The target is an RNase H type-1 domain-containing protein from the plant genus Dipteronia, and the sequence shown may be one domain of it. RNase H enzymes are best known for cutting the RNA strand of RNA-DNA hybrids.

Target sequence: MKNVMLYAPDQYKTNCCSVFDRGKGRIGFGIIIRNSKGEIMASSAQFIEARFSIKMSQLLAIKRSILFGMDCGLAPNTVEINESVSVNWLSSGSHKDSEYGVILDEIDDLMHSGDRIVFCGIPKRANMPAIALAKEALKISEEAFWMEECPPFINDIVKADKPM

The binder is a minibinder of 91 residues.

Starting design: MREKLKEGFEKVLEIAEDNKKKREGGQRPPVKQDGFDRAKELAEELIRRGVTLDDLDEVFREFAKEHPDKESRMMGRLFLALLRVADRKAR

The two are predicted to dock like this:
């Protein structure tokens, strides 16, 4: 291979979350990527101006988190979200014939484009950095991301967080 | 196209140096990573001009070898990610 990986081989764990601003019709997405040592490699605060169902918003958070990791050269091995139904659907391949079929197919294509991705539902208390990023996304005028640096507004939350 | 990517990374070096000066002076933006908006504008301009990313990994590796300091490496990786985002959005 002429070009080696941009980072040394590692296992990346991505946490994601979506939150709503009911008044403005905005959905915020928080994404944080850690290496096997738990070090923050990248994070993002993203948003869309739309009113989607809770389920669609959670699936969009998953899709955006995988794409973000791929763009950063940090494609995930594990994606964690504080929600279990979407994780079960992705793991089982169910609900492809529902209104969610298109986004489920898109995520399925992404999860098979490289290394296999495992999806995990986790408790909210284990996903607080992603939640904080999603909430910040409701306040910003442009999407943002940070490379190899902890966003300063989540520093205390990250110090308290020990994802498994 | 490779030459235009190299020129882009040389401009990123200027951003990295400005970031170092801000850190030494104790000034930092409260939310965005230092130099984010400048790097984004540069990446979007290159994609609008039709620069392709076929050589991106090789050009970045050369840049990182020549400029191993933390700030240059970090800004280079930010710029690389911004290029990929801009390229995907342009398709």
């Amino acid at each position: 291979m002429k070009n080696v990986m941009l980072y040394a081989p590692d296992q990346y764990k991505t946490n994601c979350c979506s939150v709503f601003d009911r008044g403005k019709g905005r959905i915020g997405f928080g994404i944080i990527i850690r290496n096997s040592k738990g070090e923050i490699m990248a994070s993002s605060a993203q948003f869309i101006e739309a009113r989607f169902s809770i389920k669609m918003s959670q699936l969009l958070a998953i899709k955006r988190s995988i794409l973000f990791g791929m763009d950063c050269g940090l494609a995930p091995n594990t994606v964690e979200i504080n929600e279990s139904v979407s994780v079960n659907w992705l793991s089982s391949g169910s609900h492809k014939d529902s209104e969610y079929g298109v986004i489920l197919d898109e995520i399925d294509d992404l999860m098979h484009s490289g290394d296999r991705i495992v999806f995990c539902g986790i408790p909210k208390r284990a996903n607080m950095p992603a939640i904080a990023l999603a909430k910040e996304a409701l306040k910003i005028s442009e999407e943002a991301f940070w490379m190899e640096e902890c966003p300063p507004f989540i520093n205390d939350i990250v110090k308290a967080d020990k994802p498994m | 196209m490779r030459e235009k990517l190299k020129e882009g990374f040389e401009k990123v070096l200027e951003i990295a140096e400005d970031n170092k000066k801000k850190r030494e002076g104790g000034q930092r933006p409260p939310v965005k990573q230092d130099g984010f908006d400048r790097a984004k504008e540069l990446a979007e301009e290159l994609i609008r001009r039709g620069v392709t990313l076929d050589d991106l990994d090789e050009v970045f590796r050369e840049f990182a070898k020549e400029h191993p300091d933390k700030e240059s490496r970090m800004m280079g990786r930010l710029f690389l990610a911004l290029l990929r985002v801009a390229d995907r959005k342009a398709r």

The site on the target has two neighboring parts. One is a run from E142 to E149, where the greasy residues A144, F145, W146 and M147 are flanked by the acidic E142, E143, E148 and E149. The other is the end of a helix around D71 and C72. A binder here has to satisfy a greasy strip and a good deal of negative charge at once.

The starting design meets the site mainly with its helix 4, helped by helix 2 and the loop before it. In that loop, the backbone of V31 hydrogen-bonds to the target's W146, and K32 forms a salt bridge with E142. In helix 2, K40 also pairs with E142, while D37 sits close to that same residue with a like charge. In helix 4, L78 packs against F145 and M147. All structures and binding effects here are predictions, computed from modelled interfaces rather than measured.

Each step below changes the parent, meaning the best design so far. Try to guess each outcome before reading on.

This step makes two substitutions, F to L at position 36 and R to F at position 84. F36, in helix 2, packs against the target's A144 and F145. R84, in helix 4, hydrogen-bonds through its side chain to the backbone of D71 and lies against that residue. The pair is predicted to bind far worse, so the parent stays. The model finds no trustworthy placement, and so there are no new contacts to read. A likely reason is that an aromatic ring is lost from the greasy strip and a positive charge from beside D71, though the two effects cannot be separated.

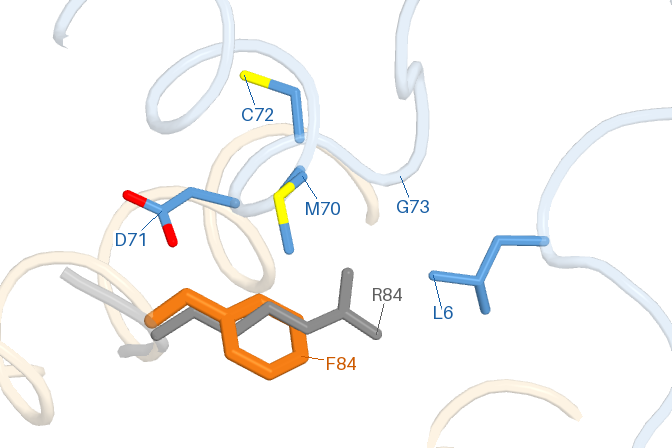
R to F at position 84, laid onto the earlier design's pose, with the old side chain in gray, the new one in orange and target residues L6, M70, D71, C72 and G73 in blue. Dashes in these pictures mark polar contacts in a single prediction; the description keeps to bonds found in a majority of the models.

The next step pairs E to R at position 58 with L to F at position 82. E58, in helix 3, has no steady contact with the target. L82, in helix 4, packs against F145. Together they are expected to hurt binding badly, and the parent is kept. Again the binder has no reliable pose. Phenylalanine is as greasy as leucine but larger, so crowding against F145 may be the problem, although the change at position 58 could also contribute.

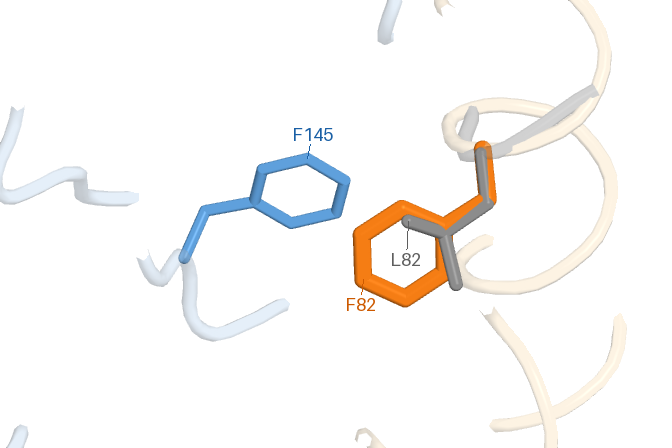
L to F at position 82, laid onto the earlier design's pose, with target residue F145.

Now R becomes P at position 77 and K becomes Q at position 89, both in helix 4. The side chain of R77 hydrogen-bonds to the backbone of the target's L6, packs on Y7 and forms a salt bridge with E148. K89 has only a marginal contact with E143. The prediction is a large loss, and neither substitution is carried forward. No confident interface remains to inspect. Proline cannot replace arginine's positive charge opposite E148, and it also tends to disrupt helices.

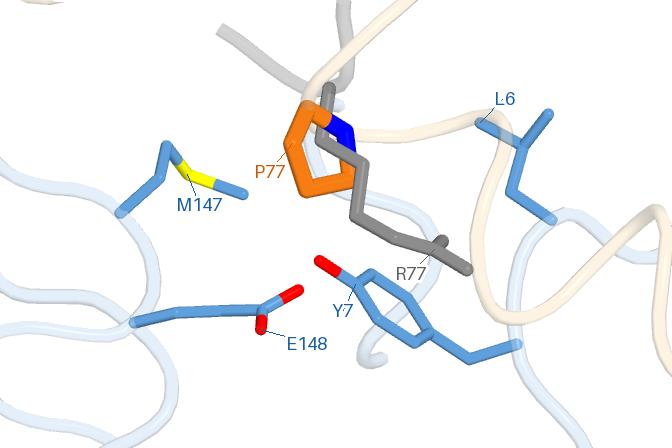
R to P at position 77, with target residues L6, Y7, M147 and E148.

This step puts Y at position 36 in place of F, and D at position 81 in place of A. F36 packs on A144 and F145, and A81, in helix 4, packs on C72 and F145. The double variant is predicted to bind far worse than the parent, which stands. Its placement on the target is not dependable. The likelier culprit is the aspartate, which brings a negative charge to a small, greasy contact, but this step does not isolate it from the tyrosine.

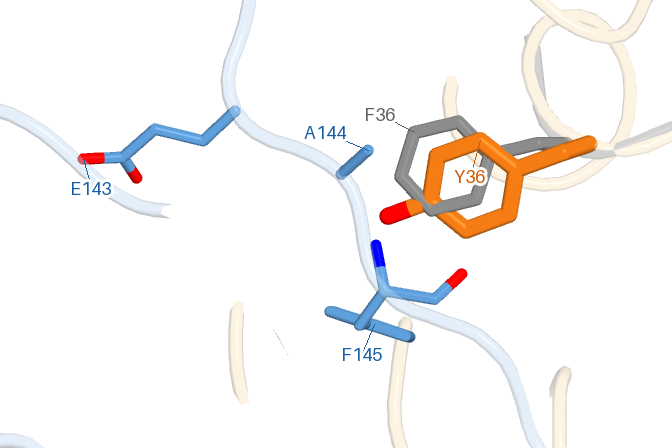
F to Y at position 36, laid onto the earlier design's pose, with target residues E143, A144 and F145.

Two arginines of helix 4 change next, R to H at position 73 and R to N at position 77. R73 forms a salt bridge with E148. R77 pairs with the same glutamate, besides reaching L6 and Y7. A severe loss is predicted, and the parent is unchanged. The model gives no pose worth interpreting. Asparagine is neutral and histidine is often so, which probably leaves E148 without a strong partner.

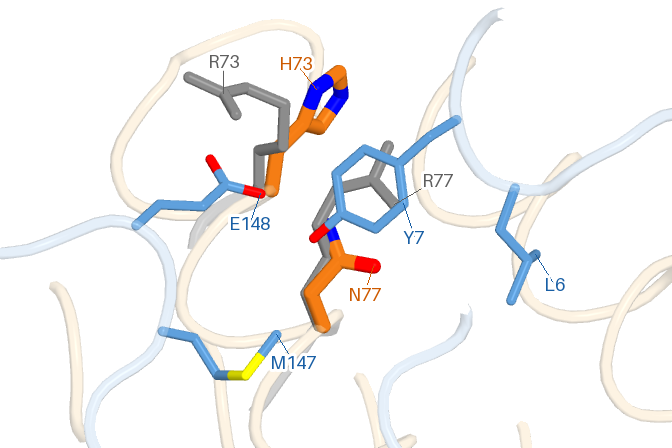
R to N at position 77 and R to H at position 73, laid onto the earlier design's pose, with target residues L6, Y7, M147 and E148.

Here P gives way to I at position 30 and A to N at position 81. P30, in the loop, only grazes the target's P152, while A81 packs on C72 and F145. This combination is expected to bind far worse, so both substitutions are dropped. The modelled complex is too uncertain to yield contacts. Asparagine is larger and more polar than alanine, which may suit the spot beside C72 and F145 poorly. The part played by I30 is unknown.

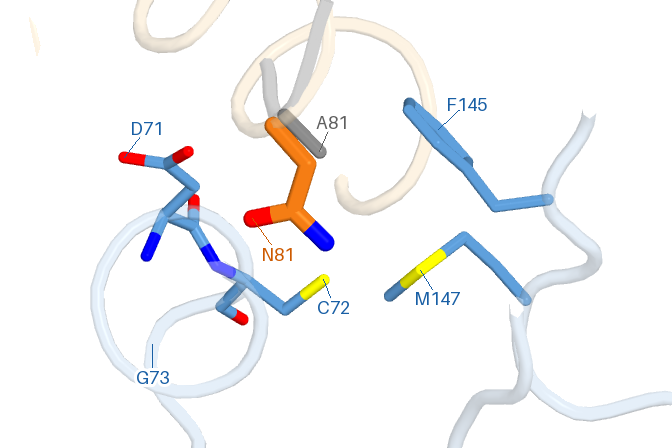
A to N at position 81, laid onto the earlier design's pose, with target residues D71, C72, G73, F145 and M147.

The next substitutions are M to K at position 74 and V to Q at position 85, both in helix 4. M74 packs on E148, and V85 packs on D71. The pair is predicted to bind better, and both are carried into a new parent. K74 still lies against E148 and adds a salt bridge with E149, while Q85 hydrogen-bonds to E143. Elsewhere, Q33 gains a hydrogen bond to E149. The likely reason is that charged and polar side chains suit this acidic edge better than greasy ones, though how much each change adds is not known.

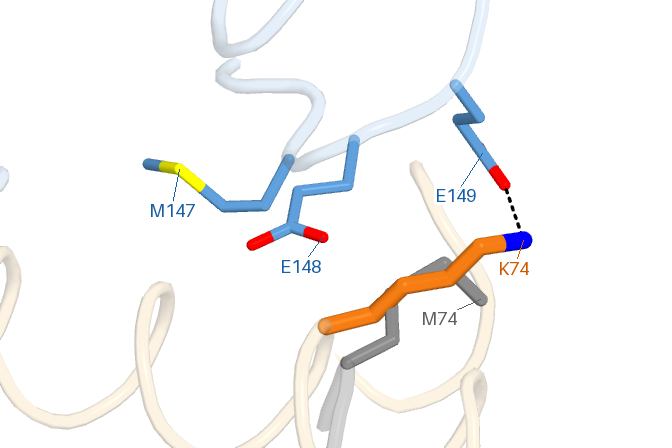
M to K at position 74, with target residues M147, E148 and E149.

From this new parent, P changes to D at position 30 and D to E at position 69. P30 has only a slight contact with P152, and D69, also in a loop, has no lasting one. A gain is predicted, and the parent now includes both. Yet D30 still only brushes P152, and E69 touches nothing steadily. The contacts do not explain the improvement.

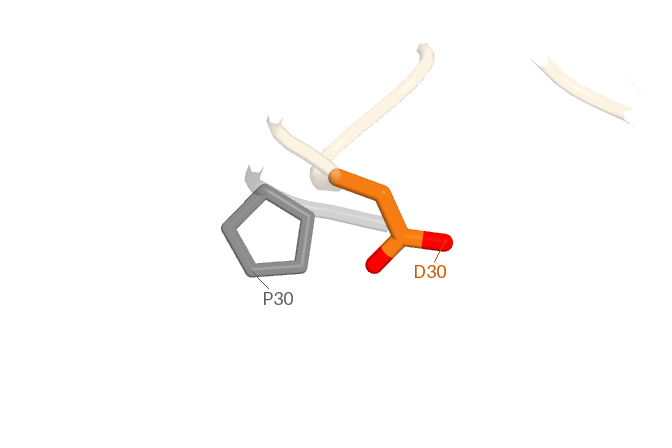
P to D at position 30, with no target residue close enough to be drawn.

This step substitutes D with E at position 18, in helix 1, and T with P at position 52, in a loop. Neither original residue holds a steady contact with the target. The predicted binding is about the same, so the parent is retained. The new residues make no steady contacts either, which fits a neutral result.

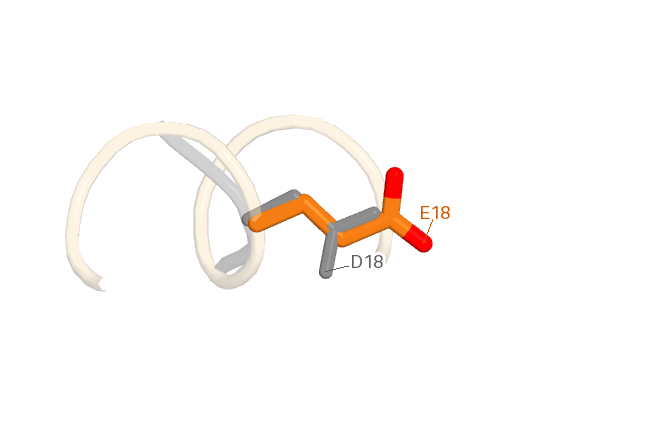
D to E at position 18, with no target residue close enough to be drawn.

Helix 4 changes again, with R to H at position 77 and R to L at position 88. In the current parent, the side chain of R77 hydrogen-bonds to the backbone of C72, packs on C72, L74 and M147, and keeps its salt bridge with E148. R88 forms a salt bridge with D71. The double variant is predicted to bind far worse and is not adopted. No firm pose emerges. Two positive charges facing acidic residues are weakened or removed, a plausible cause that leaves their shares unresolved.

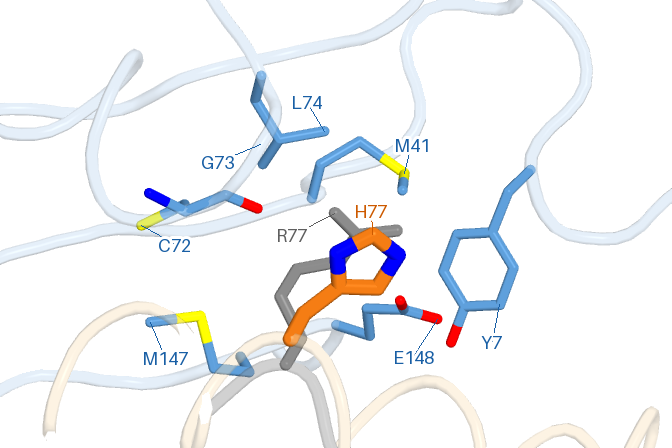
R to H at position 77, laid onto the earlier design's pose, with target residues Y7, M41, C72, G73, L74, M147 and E148.

Now L becomes V at position 80 and R becomes Q at position 88. L80 packs on C72, and R88 pairs with D71. Binding is expected to suffer greatly, and the parent remains. The model cannot place this variant with confidence. Glutamine is polar but uncharged, so it cannot restore the salt bridge to D71. The smaller valine may also matter.

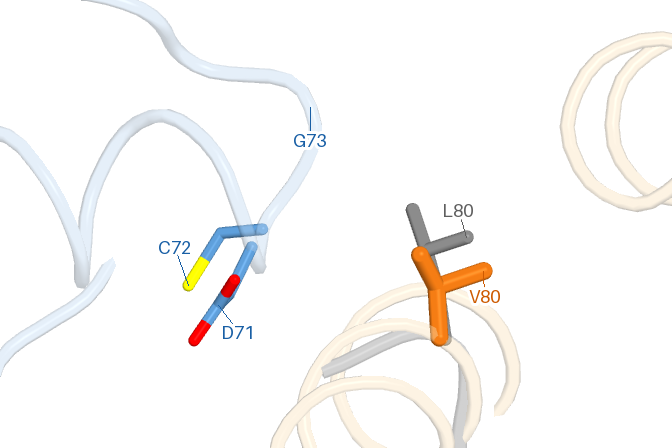
L to V at position 80, laid onto the earlier design's pose, with target residues D71, C72 and G73.

G to A at position 25, in helix 1, is combined here with T to P at position 52, a substitution already seen beside D18E. Neither G25 nor T52 steadily touches the target. The pair is predicted to bind better, and both are carried forward. A25 and P52 make no steady contact, so the interface offers no explanation. Alanine generally favors helices more than glycine does, so a steadier binder is one possibility.

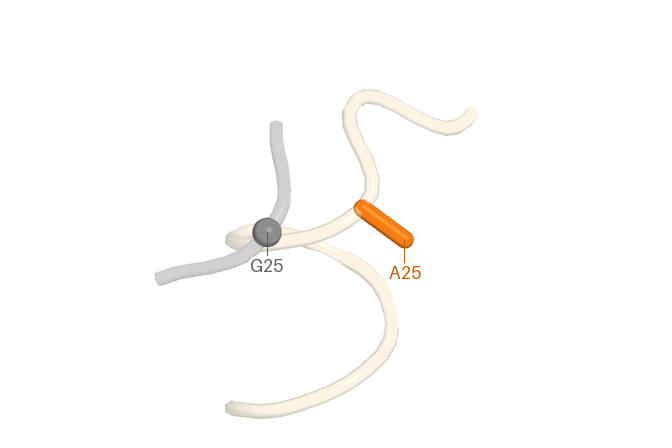
G to A at position 25, with no target residue close enough to be drawn.

The following step joins F to Y at position 36 with R to H at position 88. F36 packs on A144 and F145. R88 now packs on L67 as well as forming its salt bridge with D71. The result is a predicted loss, plain but not drastic, and the parent is kept. This time the contacts can be read. Y36 keeps F145 but loses A144, and H88 has only a hydrogen bond to D71. K32 no longer packs on E142, A81 no longer packs on D71, and Q85 loses its hydrogen bond to E143. The weaker hold on D71 probably contributes, but the tyrosine may too.

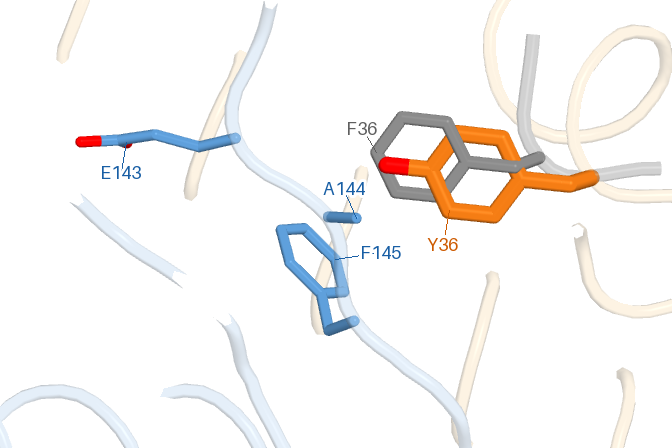
F to Y at position 36, with target residues E143, A144 and F145.

Q to K at position 33 and L to P at position 80 come next. The side chain of Q33 hydrogen-bonds to E149 and to the backbone of M147, and it packs on W146, M147 and E149. L80 packs on C72. This pair is predicted to bind far worse, and the parent does not change. There is no credible pose to examine. Proline in the middle of a helix is a likely source of trouble, so the step says little about lysine at position 33.

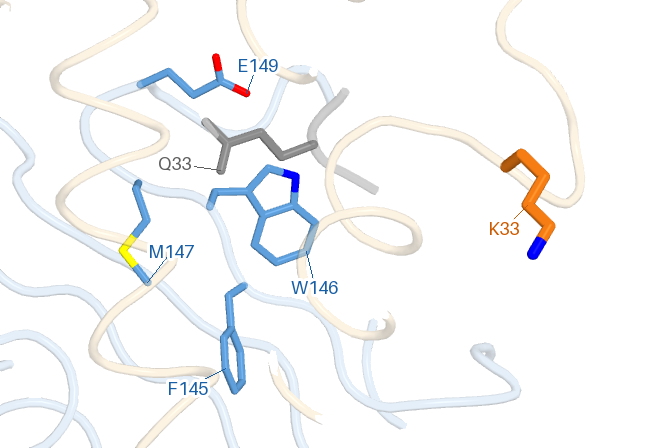
Q to K at position 33, laid onto the earlier design's pose, with target residues F145, W146, M147 and E149.

This step changes D to N at position 30 and L to P at position 82. D30 barely reaches P152, whereas L82 packs on F145. A large loss is predicted, and the parent stays as it is. The interface cannot be modelled reliably. Proline's tendency to break helices, together with a smaller greasy surface against F145, is the probable reason. The effect of N30 stays hidden.

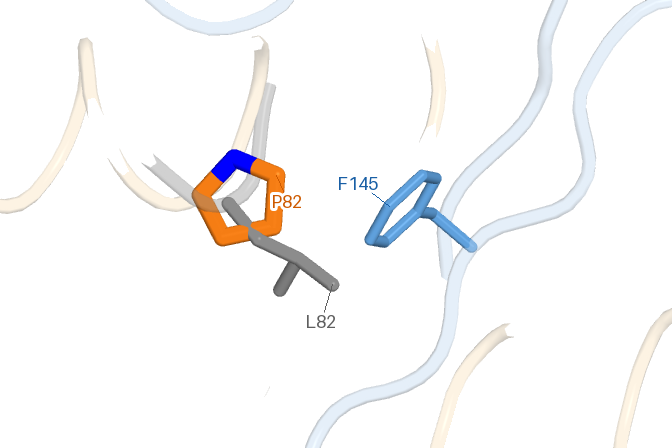
L to P at position 82, with target residue F145.

The best design is therefore the parent that came from G25A with T52P. It also carries M74K, V85Q, P30D and D69E, and it is predicted to bind far better than the starting design.

Final design: MREKLKEGFEKVLEIAEDNKKKREAGQRPDVKQDGFDRAKELAEELIRRGVPLDDLDEVFREFAKEHPEKESRKMGRLFLALLRQADRKAR

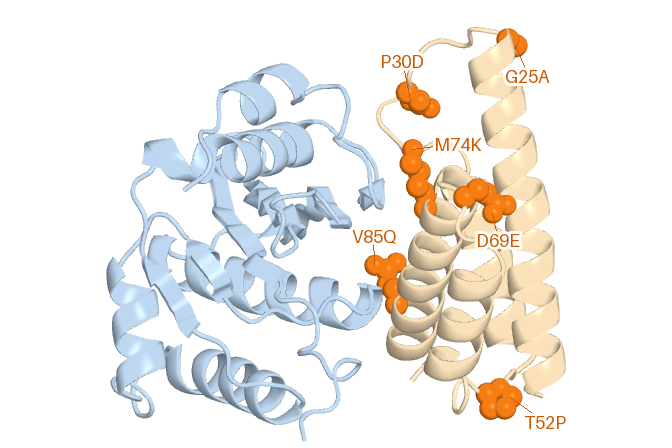
The whole final complex, with the target in pale blue, the binder in pale orange and the side chains that differ from the start as orange spheres.

What does this target want from a binder? The predictions favor positive charge where helix 4 faces acidic residues. Arginine at position 77 meets E148, and P, N and H there all come with large predicted losses. Arginine at position 88 meets D71, and L, Q and H all accompany losses, with H in the mildest case. R73 and R84 appear to follow the same logic, on thinner evidence. Lysine at position 74 and glutamine at position 85 are favored as a pair, reaching E149 and E143.

Between these charges, the predictions favor greasy side chains of the right size: phenylalanine at position 36 against A144 and F145, leucine at position 80 against C72, leucine at position 82 against F145, and a small alanine at position 81. Every one of these substitutions was tested alongside another, so each preference is a likelihood, not a proven rule. In the loop, Q33 makes several contacts worth keeping, though its one replacement came with a proline in helix 4.

The things to avoid are proline within helix 4, neutral replacements for its arginines, and polar or acidic groups at position 81. Finally, changes away from the interface can matter. Those at positions 25, 30, 52 and 69 belong to pairs with predicted gains that the contacts do not explain, so they are better treated as leads to test singly than as lessons about the target.